# Fitting a minibinder to a Paracoccus creatinase N-terminal domain protein

A proline marks the binding site, its rigid ring set in the loop between a largely nonpolar helix face and a strand bearing two arginines. It belongs to the target, a creatinase N-terminal domain-containing protein from Paracoccus. The binder is a minibinder of 94 residues. All structures and binding outcomes here are computed predictions, with nothing measured in an assay.

Target sequence: MPPVSLPRDGFAPRRLALRAIMDGRGVDAVILSRPRSLAHYGGLAAPGGALLVVTAREALLLQTGGWERAAALLPKGCALGHENAAAEELAILVQALGPRRVLCLAAEIARQVGGR

Starting design: SSNRRIRALIEIEIEDEDGERETFVALVETEFEDGEIEIDLEIEDRHGRQRRVHFIVEIIGDLEPGPYRRIRNRSEGVRVVGFILLSVRDLDAN

Structure prediction before any mutation:
């Protein structure tokens, strides 16, 4: 299945808040995999295996293809954000993209997702 | 003693000629031999420059995830000032 660019929907303001975190940390793209984050930023319930890739201009839902497919969508040289991705998942990203700046944004995301 | 082929996910902090530091994550295949890992890779710094990063890490004890401080640098201009083994897999083990 091709990636789906999420439209301007009721979750778009939440994605703007995520982009503010990205700007502050110098991150070009964030890969979201946790159910709470997918629900919060994408409105996805029970999204088994899905990833949401958020860039400055798009939010791309990947329902299939996993972390390899996510890496293929990213520009060369991008700085990446994740929220506590497993070592195996990070290995997939850096194998596809080469060495790069990778930052964990879990604390910042947790404040937005569960912070009230 | 025999060497072990490994695949390691590493986090490195590098320092350039100007004292600027950046942190990178890389996946490398190398050998763990005589308590050492030698790593030779290229990175793209924040200014878009390709930089060679070549260093040896001394591993005291078992090869386990965690930070290691005994680093010998082998490249000019850029040196590794921090090293964390995030994960490791023995490629010779099945």

In the starting model, binder Leu9, on strand 1, rests against target helix residues Ala87, Leu90 and Ala91. On binder strand 2, Phe24 lies against target Arg100, while Val25 touches target Val94 and Val102 and forms a backbone hydrogen bond with Arg100. Binder Ala26 meets the target's proline, Pro99, as does Ile43 on binder strand 3. Binder Leu27 reaches target Ala91 and Gln95.

Each trial makes replacements in the running best, initially the starting design, and is compared with it. Because the replacements come in groups, an outcome belongs to the whole group.

## Trial 1: Val25Asp and Ala26Phe

As far as binding the target goes, Val25Asp with Ala26Phe is predicted to be severely detrimental. The variant has no reliable placement on the target, so its contacts are unknown. Aspartate probably suits target Val94 and Val102 poorly, since burying a charge is costly, and phenylalanine may crowd target Pro99 where alanine fits. The starting design remains the running best.

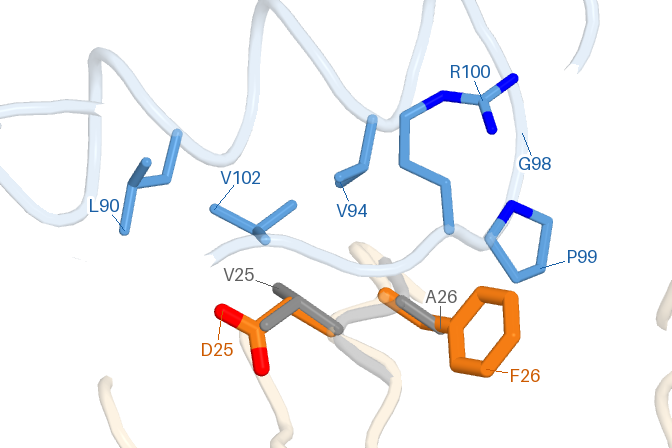
Val25Asp and Ala26Phe are laid onto the earlier pose near target Val94, Pro99 and Val102, with old side chains gray, new ones orange and target residues blue. These views use one predicted model apiece and draw its polar contacts as dashes; the text goes by what most predictions agree on, which may be fewer bonds.

## Trial 2: Leu9Tyr and Phe24Leu

If Leu9Tyr and Phe24Leu are made, binding to the target is likely to be far poorer. No dependable bound arrangement emerges. Tyrosine may be too long and rigid for leucine's place against target Ala87, Leu90 and Ala91, while binder position 24 loses the flat ring that lies against target Arg100. Neither replacement is kept.

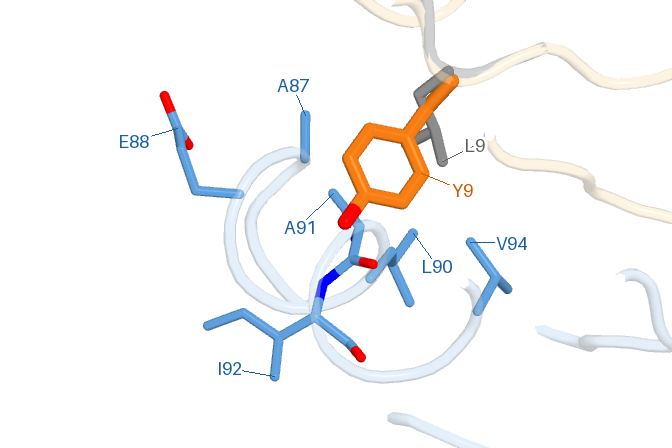
Leu9Tyr is laid onto the earlier pose beside target Ala87, Leu90 and Ala91.

## Trial 3: Ala26Leu and Leu41Pro

If Ala26Leu with Leu41Pro is tested, it is expected to come out far behind the running best. The original binder Ala26 sits against target Pro99, which binder Leu41 only grazes, but the variant's placement is uncertain. Leucine may overfill alanine's space. Proline, lacking a backbone amide hydrogen, may also disrupt binder strand 3. Both are discarded.

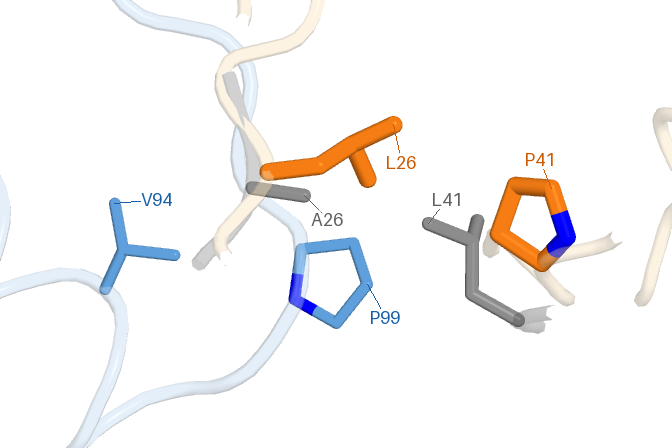
Ala26Leu and Leu41Pro appear with target Val94 and Pro99.

## Trial 4: Val25Asn and Ala26Tyr

Under Val25Asn and Ala26Tyr, the modelled interface becomes much weaker. No trustworthy complex is obtained. Asparagine is uncharged, but its amide would find no hydrogen bonding partner in the side chains of target Val94 and Val102. Tyrosine, like phenylalanine, may be too bulky beside target Pro99. The running best is unchanged.

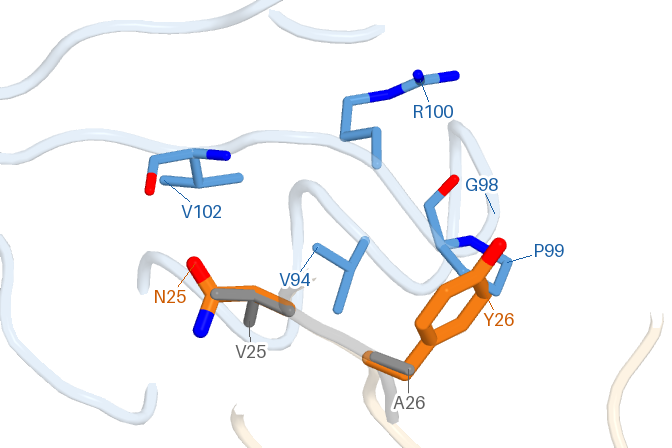
Val25Asn and Ala26Tyr are laid onto the earlier pose near target Val94, Pro99 and Val102.

## Trial 5: Leu9Tyr, Val25Leu, Leu27Arg and Glu42Lys

With Leu9Tyr, Val25Leu, Leu27Arg and Glu42Lys in place, the target is predicted to be engaged far worse than by the running best. The first three enlarge side chains that meet the target helix, and the fourth reverses a charge that merely skims target Pro99. Crowding along the helix is plausible, but without a settled position for the binder the cause stays open. None is retained.

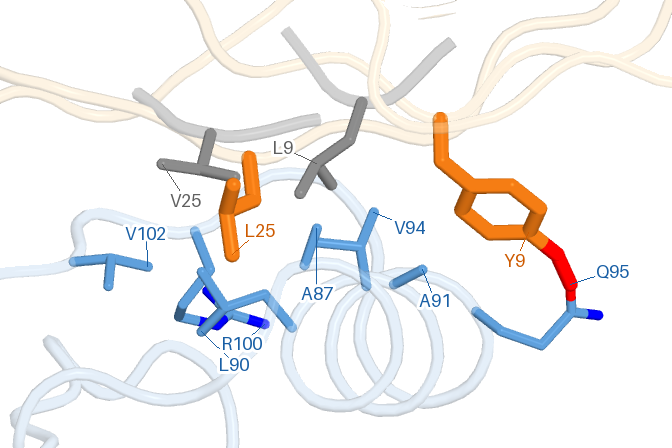
Val25Leu and Leu9Tyr appear with target Ala87, Leu90, Val94 and Val102.

## Trial 6: Leu9Ile and Glu44Asp

With Leu9Ile and Glu44Asp introduced, the computed affinity for the target falls. Binder Glu44, on strand 3, has no persistent target contact to lose, and the variant cannot be placed with confidence. Isoleucine branches closer to the backbone than leucine, so it may fit target Ala87, Leu90 and Ala91 less well. The pair is dropped.

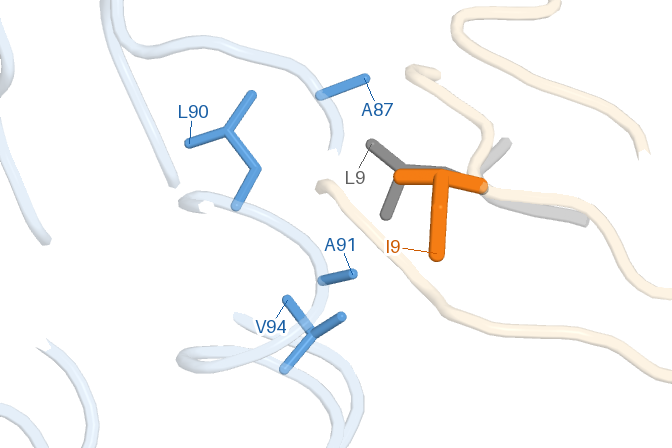
Leu9Ile appears with target Ala87, Leu90, Ala91 and Val94.

## Trial 7: Leu9Ile, Phe24Tyr, Leu27Trp and Arg89Tyr

As far as predicted binding goes, the combination of Leu9Ile, Phe24Tyr, Leu27Trp and Arg89Tyr is detrimental. Binder Ile9 keeps target Ala91 but trades Ala87 and Leu90 for Val94. Binder Trp27 keeps target Gln95 and loses Ala91, while binder position 89 makes no lasting contact in either form.

Along the target strand, binder Tyr24 reaches Arg101 as well as Arg100. Binder Glu22 gains packing and a salt bridge with target Arg101, and binder Thr23 gains a backbone hydrogen bond with target Val102. A poorer fit on the helix may outweigh these gains. The starting design stays.

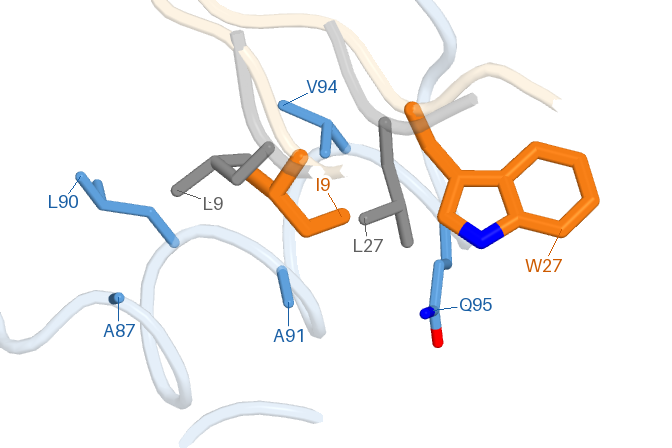
Leu9Ile and Leu27Trp appear with target Ala87, Ala91, Val94 and Gln95.

## Trial 8: Phe24Tyr and Glu42Val

If Phe24Tyr and Glu42Val are made, binding to the target is likely to be better. Where phenylalanine touches only target Arg100, tyrosine also meets Arg101. Binder Glu22 again forms a salt bridge with target Arg101, and binder Thr23 bonds to the backbone of target Val102. Binder Leu27 loses target Ala91, and binder Ile43 loses target Pro99, which binder position 42 still only grazes.

Similar strand contacts accompany Phe24Tyr in trial 7, suggesting that a ring with a polar tip suits the target's two arginines. Valine may also help by favoring strand structure. Both replacements enter the running best.

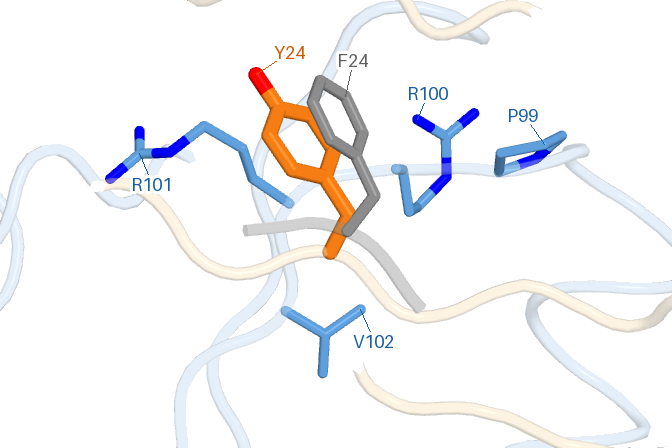
Phe24Tyr appears with target Pro99, Arg100, Arg101 and Val102.

## Trial 9: Ser2Asn, Ile60Pro, Gly82Ala and Arg89Glu

If Ser2Asn, Ile60Pro, Gly82Ala and Arg89Glu are tested together, they are expected to come out ahead of the running best. Binder positions 2 and 60 lie in loops and 82 and 89 on strand 6, and none touches the target steadily before or after. Elsewhere, binder Arg7 gains a salt bridge with target Glu88 and binder Ile84 meets target Ala87, while the backbone bond from binder Thr23 lapses. The effect seems indirect, and the contacts do not reveal its source. All four are carried forward.

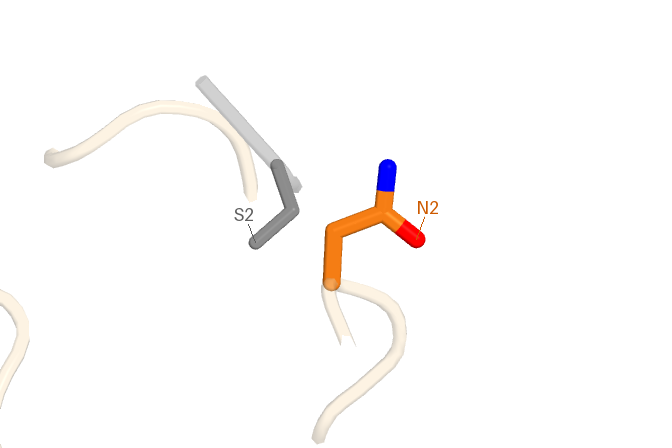
Ser2Asn is shown, with no target residue near enough to be drawn.

## Trial 10: Arg7Asp and Val25Met

Under Arg7Asp and Val25Met, the modelled interface becomes weaker. Binder Asp7 gives up the salt bridge with target Glu88, whose negative charge it now shares. Binder Met25 preserves valine's contacts and adds target Leu90, so touching more residues does not ensure improvement. The lost charge pair or the cost of ordering a flexible methionine could be responsible. Neither replacement is kept.

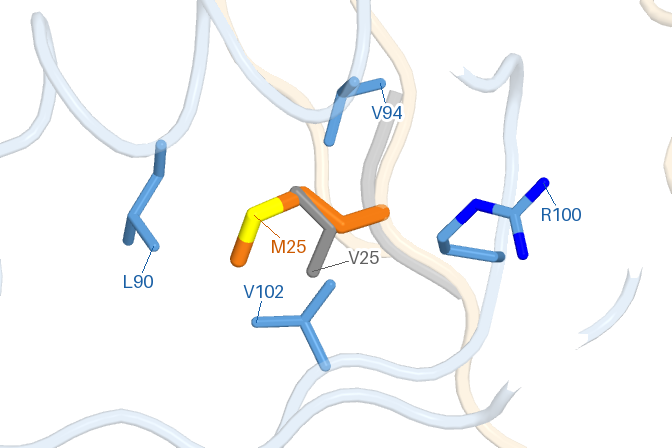
Val25Met appears with target Leu90, Val94, Arg100 and Val102.

## Trial 11: Arg46Tyr and Arg74Leu

With Arg46Tyr and Arg74Leu in place, the target is predicted to be engaged better than by the running best. Both positions lie in binder loops, where neither arginine holds a target contact. Binder Tyr46 now hydrogen bonds to target Asp28 and rests against Ala79 and Arg101, whereas binder Leu74 stays unengaged. Binder Glu22 also settles against target Arg101, and binder Thr23 recovers its backbone bond with target Val102.

Tyrosine seems the likelier contributor, offering this mixed patch both a ring for packing and a hydroxyl for hydrogen bonding, although it is not tested alone. Both replacements join the running best.

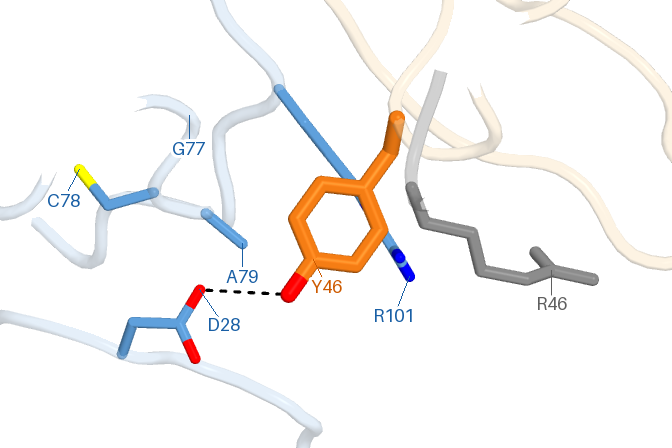
Arg46Tyr appears with target Asp28, Ala79 and Arg101.

## Trial 12: Leu9Phe and Glu22Asp

With Leu9Phe and Glu22Asp introduced, the computed affinity falls sharply. Binder Phe9 touches the same helix residues as leucine, and binder Asp22 keeps the salt bridge with target Arg101. The losses lie elsewhere: binder Tyr46 leaves target Asp28 and Ala79, and binder Ile84 leaves target Ala87. A larger side chain or a shorter acid may preserve its own contacts only by shifting the binder. The pair is rejected.

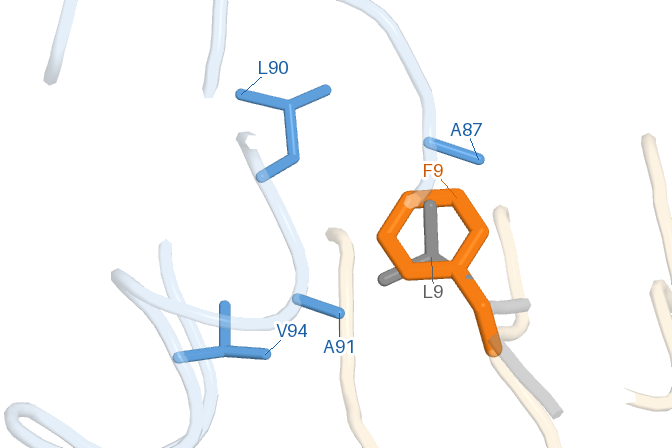
Leu9Phe appears with target Ala87, Leu90, Ala91 and Val94.

## Trial 13: Arg7Tyr and Leu86Tyr

As far as binding the target goes, Arg7Tyr with Leu86Tyr is predicted to be strongly detrimental. In the present running best, binder Arg7 only brushes target Ala91 and Gln95, and tyrosine there holds no contact. On binder strand 6, position 86 moves from target Ala87 to Glu88 and Ala91. Binder Leu27 gains target Val94, but binder Glu22 loses its packing and salt bridge with target Arg101. Added bulk at the helix may draw the binder away from that arginine. The running best stands.

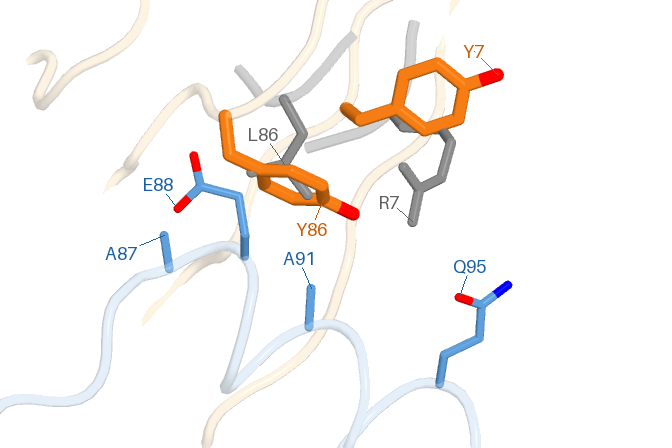
Leu86Tyr and Arg7Tyr appear with target Ala87, Glu88, Ala91 and Gln95.

## Trial 14: Leu9Tyr and Ile84Ala

If Leu9Tyr and Ile84Ala are made, binding is likely to be much poorer. Both original side chains touch target Ala87, and the variant finds no convincing position on the target. Shrinking binder position 84 does not appear to compensate for a ring at position 9, and it may remove useful packing as well. Both are discarded.

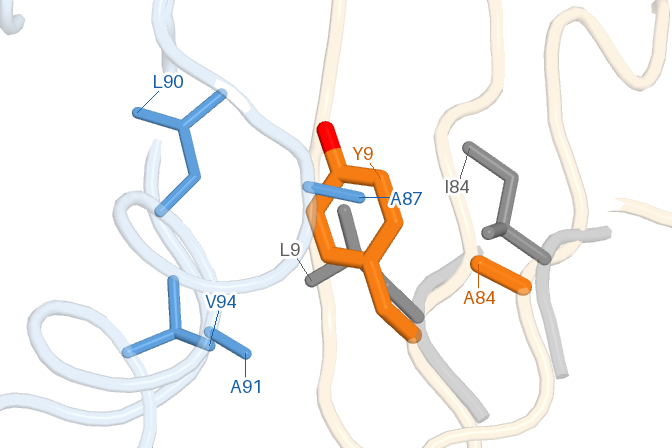
Leu9Tyr and Ile84Ala appear with target Ala87, Leu90 and Ala91.

## Trial 15: Tyr46Glu and Ile84Leu

If Tyr46Glu with Ile84Leu is tested, it is expected to come out behind the running best. Binder Glu46 forms a salt bridge with target Arg101 but forfeits tyrosine's packing and its hydrogen bond to target Asp28. Binder Leu84 only skims target Ala87, and binder Leu86 loses that residue. The new charge pair apparently cannot repay these combined losses, and neither replacement is retained.

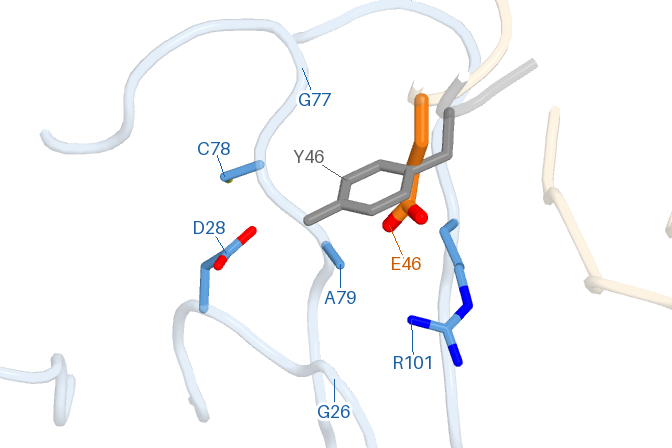
Tyr46Glu appears with target Asp28, Ala79 and Arg101.

## Trial 16: Glu22Asp, Leu27Asn, Ile43Met and Leu86Glu

Under Glu22Asp, Leu27Asn, Ile43Met and Leu86Glu, the modelled interface becomes far weaker. In the running best these positions meet target Arg101, Gln95, Pro99 and Ala87 respectively, the proline contact having returned. The variant's placement is unreliable. Making two leucines polar plausibly costs packing on the helix, but the four effects cannot be separated. The set is dropped.

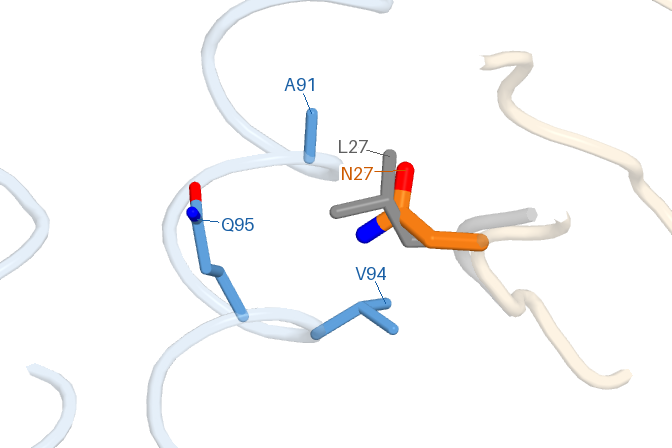
Leu27Asn appears with target Ala91, Val94 and Gln95.

## Trial 17: Arg7Gly, Thr23Ile, Val25Ala and Leu86Arg

With Arg7Gly, Thr23Ile, Val25Ala and Leu86Arg in place, the target is predicted to be engaged much worse than by the running best. The backbone bonds between the strands survive, but binder Ile23 lacks threonine's packing against target Val102, and binder Ala25 exchanges target Val94 for Leu90. Binder Arg86 leaves target Ala87 to bond with the backbone of Ala85, and binder Gly7 holds no contact. Binder Ile43 also loses target Pro99, and binder Tyr46 loses target Asp28 and Ala79. Backbone pairing thus seems insufficient without side chain fit. None is kept.

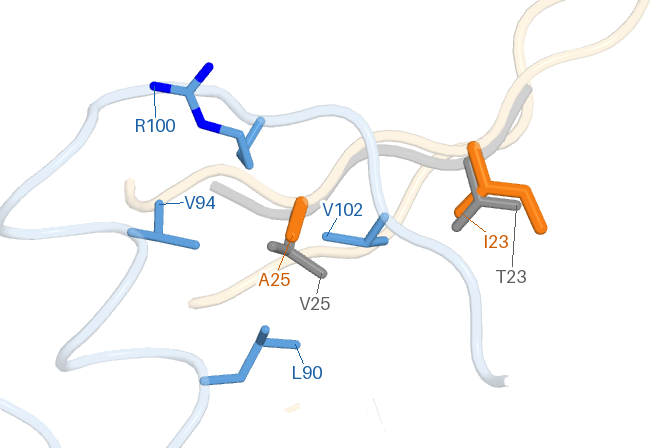
Val25Ala and Thr23Ile appear with target Leu90, Val94, Arg100 and Val102.

## Trial 18: Tyr24Phe and Ile84Tyr

With Tyr24Phe and Ile84Tyr introduced, the computed affinity drops steeply. Binder Phe24 retains target Arg100 but loses Arg101, and both the salt bridge from binder Glu22 and the backbone bond from binder Thr23 disappear. This reverses the gains of trial 8, supporting a role for the hydroxyl. Binder Tyr84 also loses isoleucine's contact with target Ala87, so the cause may be shared. The running best is unchanged.

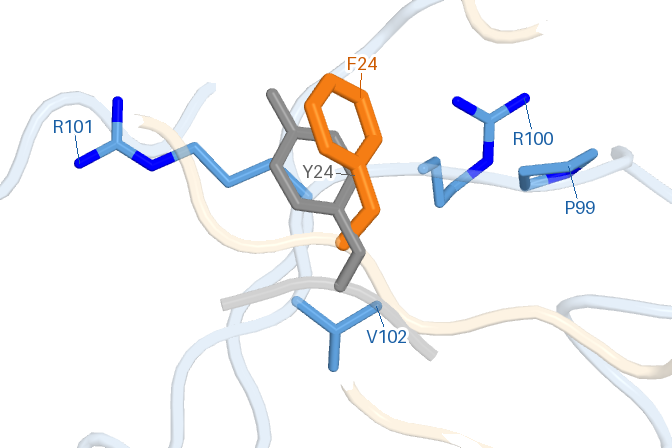
Tyr24Phe appears with target Arg100, Arg101 and Val102.

## Trial 19: Glu22Gln and Ala26Leu

As far as predicted binding goes, Glu22Gln with Ala26Leu is highly detrimental. Binder Gln22 still lies against target Arg101, but a hydrogen bond takes the place of the salt bridge. Binder Leu26 still meets target Pro99, while binder Tyr46 loses target Asp28 and Ala79. The missing charge, or extra bulk against the proline, may displace that binder loop. Both are rejected.

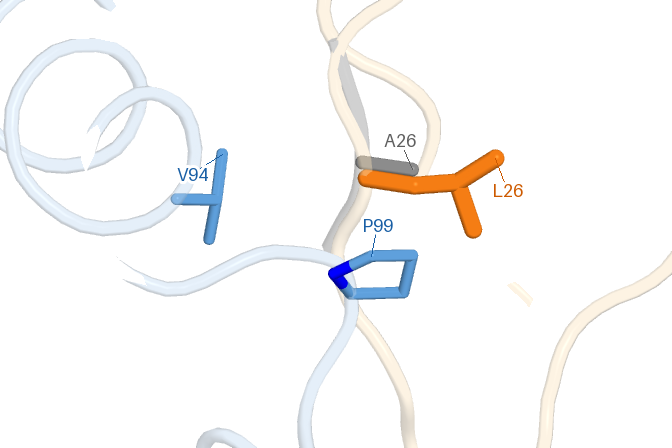
Ala26Leu appears with target Val94 and Pro99.

## The resulting design

The overall best is the design from trial 11, predicted to bind far better than the start. It carries Ser2Asn, Phe24Tyr, Glu42Val, Arg46Tyr, Ile60Pro, Arg74Leu, Gly82Ala and Arg89Glu.

Final sequence: SNNRRIRALIEIEIEDEDGERETYVALVETEFEDGEIEIDLVIEDYHGRQRRVHFIVEIPGDLEPGPYRRIRNLSEGVRVVAFILLSVEDLDAN

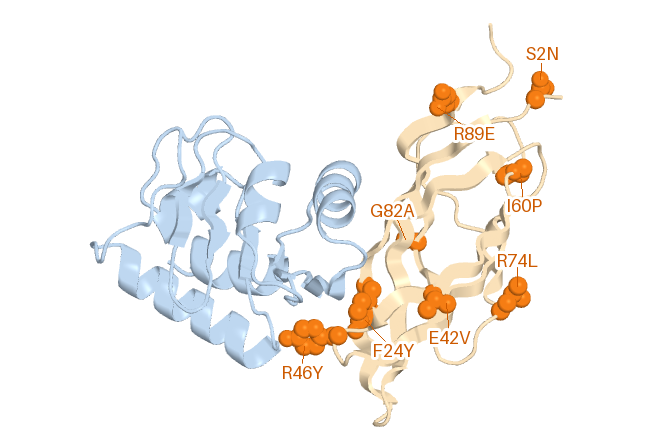
The whole final complex is shown with the target pale blue, the binder pale orange and side chains that differ from the start as orange spheres.

## What this target wants from a binder

The predictions favor a binder strand that pairs with the backbone of target Arg100 and Val102 through binder Val25 and Thr23. They favor a compact nonpolar side chain at binder position 25, against target Val94 and Val102, and a small one at position 26, which shares target Pro99 with binder Ile43.

Around target Arg101, they favor a long acidic side chain at binder position 22 and tyrosines at 24 and 46, the latter also bonding to target Asp28. On the target helix, they favor moderate aliphatic side chains: binder Leu9 against target Ala87, Leu90 and Ala91, binder Leu27 beside target Gln95, and binder Ile84 and Leu86 on target Ala87.

Although no replacement is tested alone, the predictions argue against aromatic rings at binder positions 9, 84 and 86, isoleucine at 9, bulk at 26, polar side chains at 25, 27 and 86, and a shortened or neutralized acid at 22. They favor side chains that let the binder hold the target's helix, its strand and the patch around Asp28 at the same time.